# Designing a minibinder for a DtxR family repressor

The target is the iron (metal) dependent repressor, DtxR family, from Eubacterium pyruvativorans.

Target sequence: MPGNNERKVYDMRAKSHESGENYLEAILVLTEEKGYCRSVDVAEYLDITKPSVSVAVSRMVKDGYLETDQNKFLHLTEKGRRIASQTYEKHTFFLKKLKEAGVAEEIADVEACAMEHGISYDSFLKVKKMFQ

Starting binder: SEEEIELVINISAKSEKKAKKLAKEVKKIVKKYADIEEEGGYHYHYIIFLKISKKDFEKLAKELEKKFGKKVKVKERPDHYVIFIEDDEED

All structures and binding outcomes here are computed predictions, not measurements.

## Design 1

If the starting binder receives N10->Q + G41->A + I47->S, would you predict stronger or weaker binding?

Result: Far weaker, by prediction.

Before the swaps, binder N10 and G41 hydrogen-bond to target G35 and D69, while I47 rests against target Y36, F73 and H75. Afterward, no reliable binding arrangement emerges. Small, polar serine seems ill suited to those rings, but no single swap can be blamed. The starting binder remains the baseline.

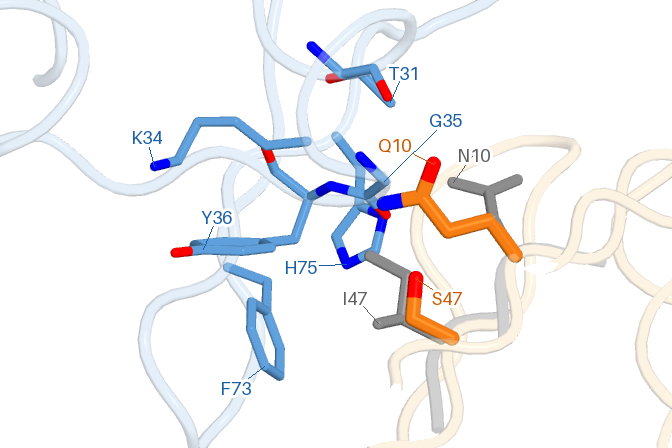
I47->S and N10->Q overlaid on the earlier pose near target G35, Y36, F73 and H75, with old side chains gray, new ones orange and target residues blue. Here and below, any dashes link polar atoms that lie close in one sampled model; the description keeps to bonds found in a majority of the models.

## Design 2

Does F49->L leave the target bound more firmly than the baseline does?

Result: Yes, more firmly in the prediction.

On the binder's third strand, F49 makes no lasting contact, whereas leucine reaches target Y36 and F73. Its smaller, branched side chain may fit these rings better. Contacts also shift elsewhere: binder H43 engages target E67, and H45 trades target R81 for H75. L49 joins the baseline.

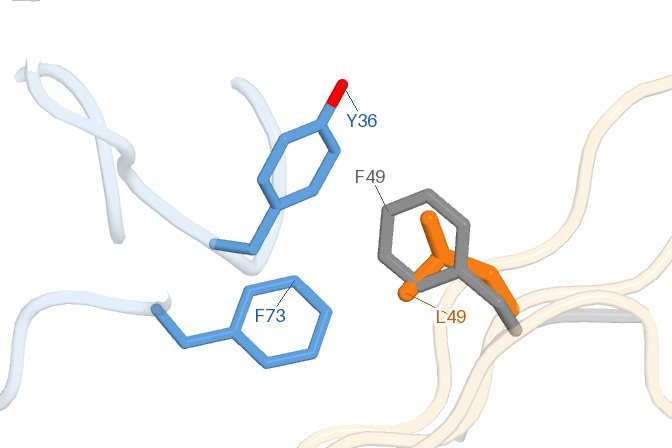
F49->L with target Y36 and F73.

## Design 3

After G41->K, does the binder attach better than before?

Result: No, it is predicted to attach about as before.

Position 41, on the binder's second strand, keeps its backbone hydrogen bond to target D69. That bond needs no particular side chain, which may explain the tolerance. The baseline keeps glycine.

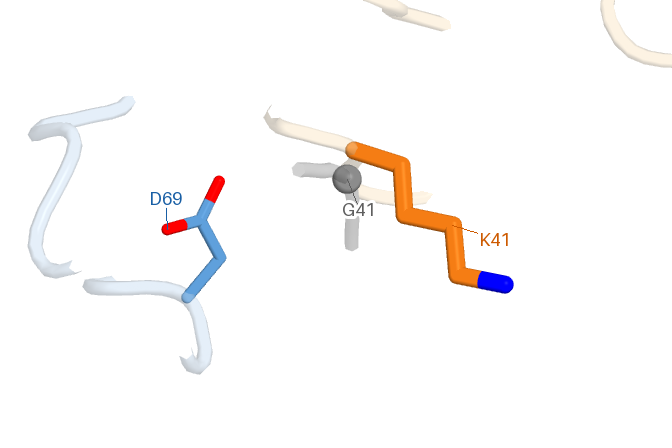
G41->K with target D69.

## Design 4

Would R77->N likely compromise the binder's hold?

Result: Yes, the predicted hold weakens.

On the binder's fourth strand, R77 forms salt bridges and backbone hydrogen bonds with target E32 and E33. Short, neutral asparagine retains only the bond to the E33 backbone. Lost charge and reach probably matter beside this acidic helix, so R77 stays.

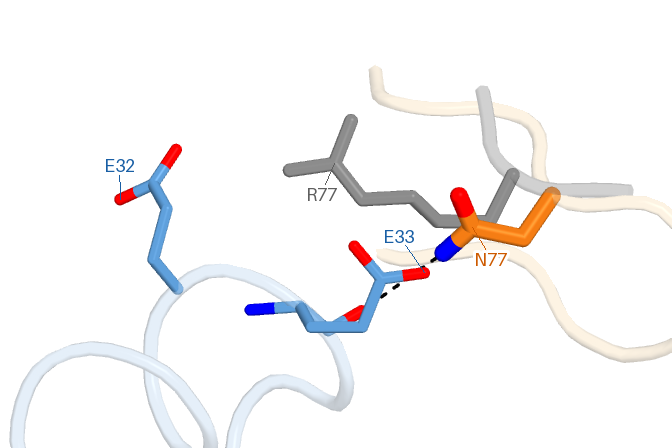
R77->N with target E32 and E33.

## Design 5

With H43->Y, would you call the binder stronger or weaker?

Result: Neither; predicted binding is comparable.

Binder loop residue H43 touches and hydrogen-bonds to target E67, while tyrosine finds no regular partner. The E67 interaction therefore looks dispensable. The baseline is unchanged.

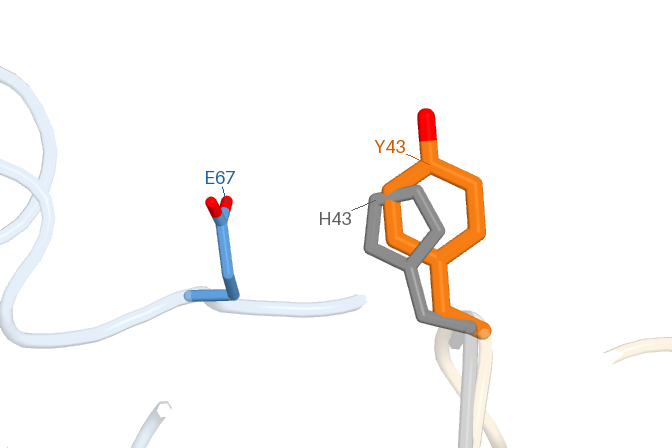
H43->Y with target E67.

## Design 6

Is the target held more firmly after I47->A?

Result: No, far less firmly, according to the prediction.

Isoleucine on the binder's third strand lies against target Y36, F73 and H75. With alanine, the complex cannot be modelled convincingly. A lone methyl group probably leaves too much of that aromatic surface uncovered. I47 stays.

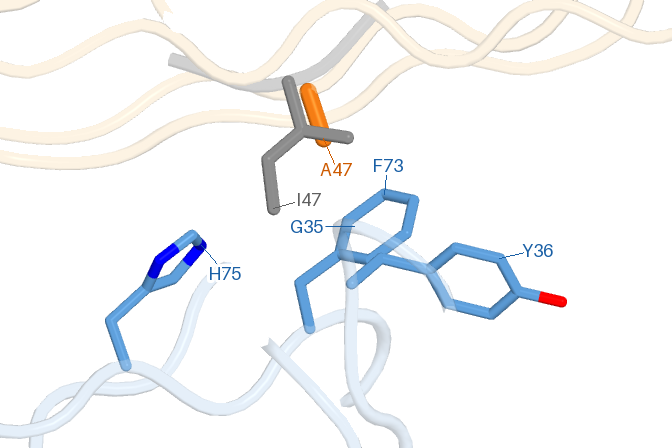
I47->A with target G35, Y36, F73 and H75.

## Design 7

Can you say whether R77->Q helps the binder attach?

Result: No, it is predicted to attach far less well.

Neutral glutamine cannot reproduce arginine's salt bridges to target E32 and E33, and no dependable pose is found. This again suggests that charge matters, though the contacts do not explain why glutamine fares worse than asparagine. The baseline keeps R77.

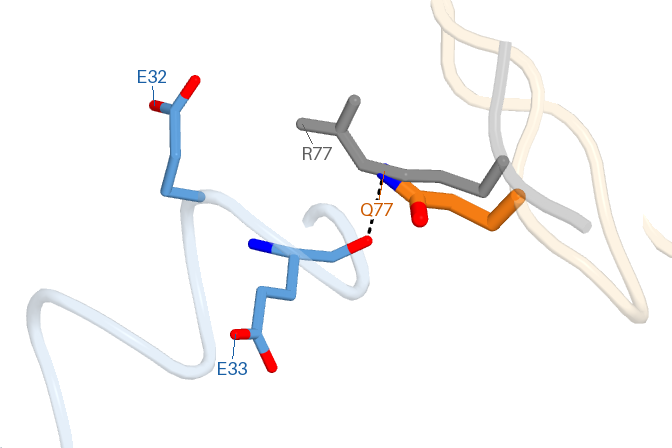
R77->Q with target E32 and E33.

## Design 8

Would G41->P + Y42->R + L49->K loosen the binder's grip?

Result: Yes, the predicted grip is far looser.

In the baseline, G41 bonds to target D69, Y42 leans on target E67, and L49 meets target Y36 and F73. The variant's placement is uncertain. Proline could distort the second strand, and charged side chains could suit the other sites poorly, but these effects cannot be separated. None is kept.

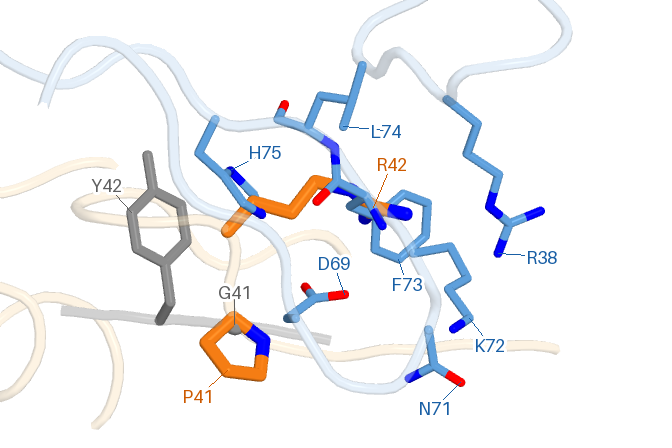
Y42->R and G41->P overlaid on the earlier pose near target D69, N71, F73 and H75.

## Design 9

If V8->A is made, do you expect a stronger or weaker binder?

Result: Stronger, as modelled.

On the binder's first strand, alanine touches target G35 and Y36, just as valine does. Binder E6 now contacts and hydrogen-bonds to Y36, and N10 settles against G35, although H43 and H45 lose their contacts. The smaller side chain may let this strand approach the target loop more closely. A8 enters the baseline.

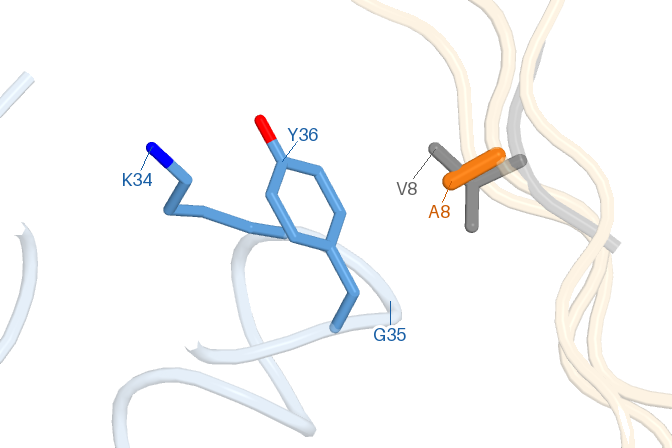
V8->A with target K34, G35 and Y36.

## Design 10

Does E39->H + I47->T + F84->D secure the target more firmly than the baseline?

Result: No, predicted binding is far less firm.

Beforehand, binder E39 makes a backbone bond to target N71, I47 covers the aromatic patch, and F84 lies against target E32 and G35. No trustworthy pose remains. Threonine is less hydrophobic than isoleucine, and aspartate might repel E32, but the cause is unresolved. All are dropped.

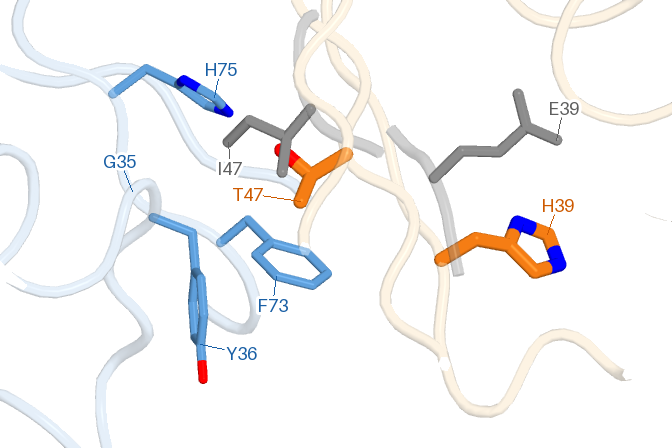
I47->T and E39->H with target G35, Y36, F73 and H75.

## Design 11

Will the binder attach better with E39->N + L49->H + R77->K?

Result: No, far less well in the prediction.

Binder N39 preserves the backbone bond to target N71, and K77 preserves the salt bridge to target E33. H49 still touches target Y36 but loses F73. Binder E6 also stops resting on Y36, and K75 loses its bridge to E33. Poorer aromatic coverage is plausible, though no swap is isolated. The baseline stands.

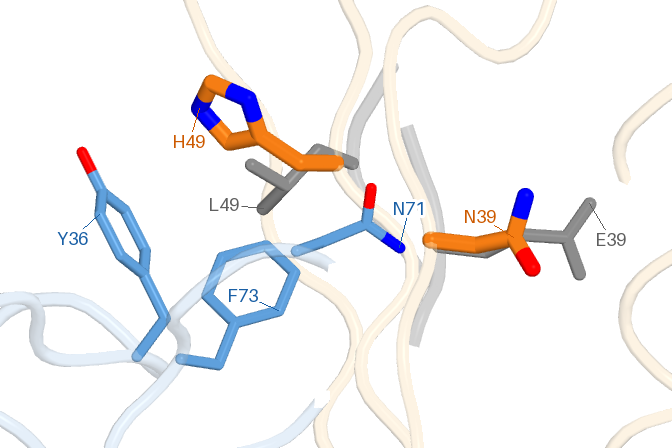
L49->H and E39->N with target Y36, N71 and F73.

## Design 12

Is A8->F likely to compromise the hold?

Result: Yes, the computed hold is far weaker.

Binder A8 sits against target G35 and Y36; with phenylalanine, no credible complex is found. Since alanine also outperforms valine, this site probably has little room for bulk. A8 stays.

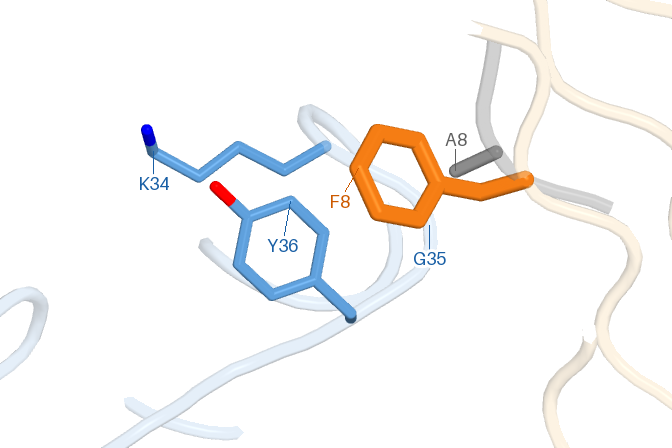
A8->F with target K34, G35 and Y36.

## Design 13

Would you expect V82->G to strengthen or weaken binding?

Result: It weakens predicted binding.

V82, on the binder's fifth strand, rests against target K34. Glycine gives up that contact and may also make the strand more flexible. A new contact between binder K75 and target E33 apparently does not compensate, so V82 remains.

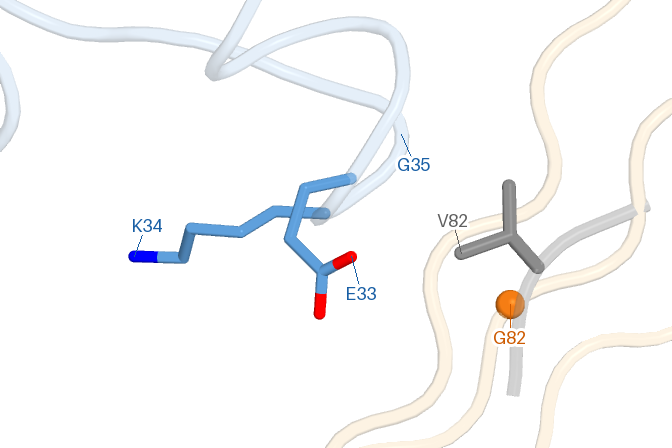
V82->G with target E33, K34 and G35.

## Design 14

What about K75->E: is the target bound more firmly?

Result: No, about as firmly, by prediction.

On the binder's fourth strand, K75 forms salt bridges with target E32 and E33 and bonds to the E32 backbone. Glutamate instead puts like charges together near E32. Binder H43 and H45 regain contacts while E6 and N10 lose some, so the changes may offset each other. The baseline retains K75.

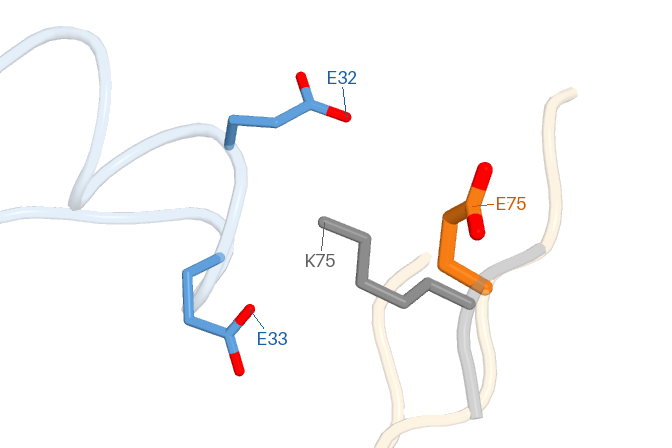
K75->E with target E32 and E33.

## Design 15

After H43->S + I48->L + E65->K, does the binder attach better?

Result: Yes, it is predicted to attach better.

These positions lie in the binder's loop, third strand and second helix, respectively. None consistently touches the target before or after, so contacts do not explain the gain. An effect on the binder's own fold is possible. All three enter the baseline, with no individual credit.

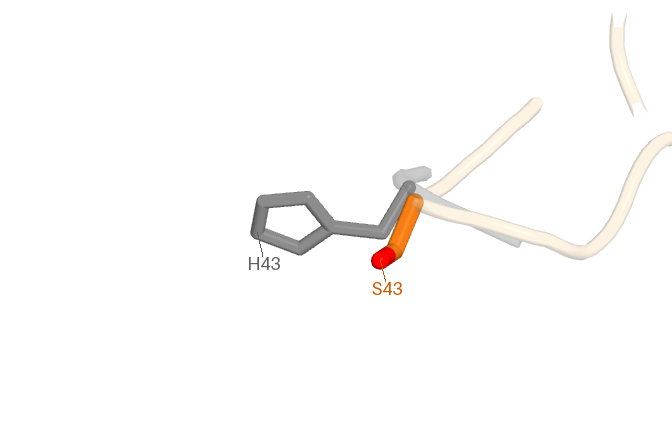
H43->S, with no target residue close enough to draw.

## Design 16

Would Y44->I undermine the binder's hold?

Result: Unlikely; the predicted hold stays about the same.

Neither side chain at this binder loop position maintains contact with the target, which may explain the indifference. Binder H80 loses a hydrogen bond to target E33 without evident cost. The baseline keeps Y44.

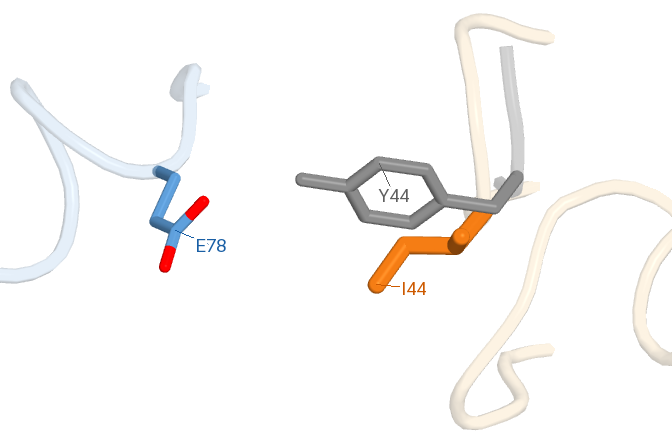
Y44->I with target E78.

## Design 17

Given Y44->H + L49->F + H80->L, would you call the binder stronger or weaker?

Result: Far weaker, as computed.

In the baseline, Y44 has no regular partner, L49 meets target Y36 and F73, and H80 hydrogen-bonds to target E33. The variant has no convincing pose. F49 reverses an earlier gain, and leucine's side chain cannot hydrogen-bond, so either or both could contribute. None is adopted.

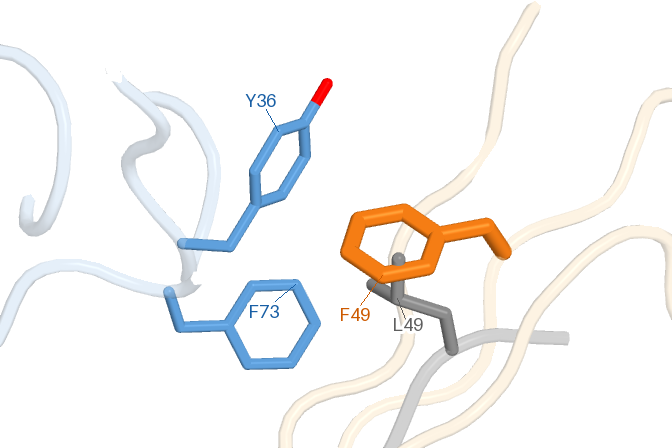
L49->F with target Y36 and F73.

## Design 18

Does E76->D leave the target more firmly bound?

Result: No, just as firmly in the prediction.

Position 76, on the binder's fourth strand, stays out of contact with either side chain. The swap preserves charge and probably changes little that the target encounters. E76 stays.

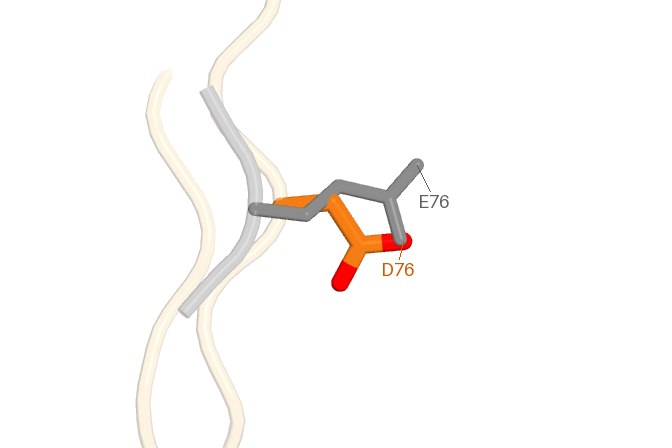
E76->D, with no target residue close enough to draw.

## Design 19

On the current baseline, does I47->A improve attachment?

Result: No, predicted attachment is far poorer.

Alanine keeps contact with target F73 but loses Y36 and H75. Binder E6 also releases Y36, and binder H45 replaces Y42 against H75. As in design 6, isoleucine's bulk appears necessary to span the patch. I47 stays.

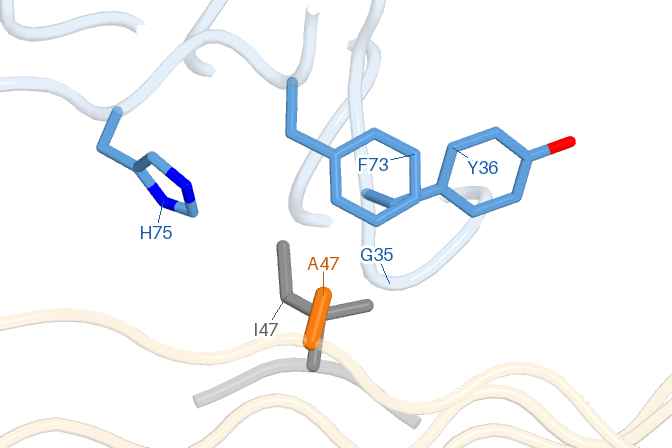
I47->A with target G35, Y36, F73 and H75.

## What the target favors

The overall best is design 15, carrying V8->A + H43->S + I48->L + F49->L + E65->K. Its interface is confidently modelled, and its predicted binding is far better than the starting binder's.

Final binder: SEEEIELAINISAKSEKKAKKLAKEVKKIVKKYADIEEEGGYSYHYILLLKISKKDFEKLAKELKKKFGKKVKVKERPDHYVIFIEDDEED

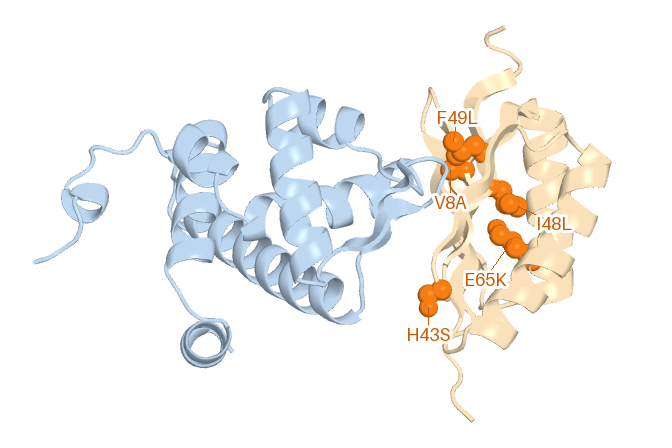
The final complex, with the target pale blue, the binder pale orange and side chains that differ from the start as orange spheres.

The predictions favor branched hydrophobic side chains, binder I47 and L49, over the target's aromatic patch of Y36, F73 and H75. They favor small A8 against target G35 and Y36, flanked by hydrogen bonds from binder E6 and N10.

At the target helix, they favor positively charged R77 near E33 and hydrophobic V82 against K34. Binder H80 and F84 also contact this region, though neither is tested alone, while K75 tolerates charge reversal.

Along the binder's second strand, the model retains backbone bonds from E39 and G41 to target N71 and D69, a salt bridge from E38 to target R38, and Y42 against target E67, H75 and T77. Binder positions 41, 43, 44 and 76 tolerate the single swaps tried.

The predictions argue against shrinking binder position 47, putting a bulky ring at 8, restoring phenylalanine at 49, neutralizing 77 or removing the side chain at 82.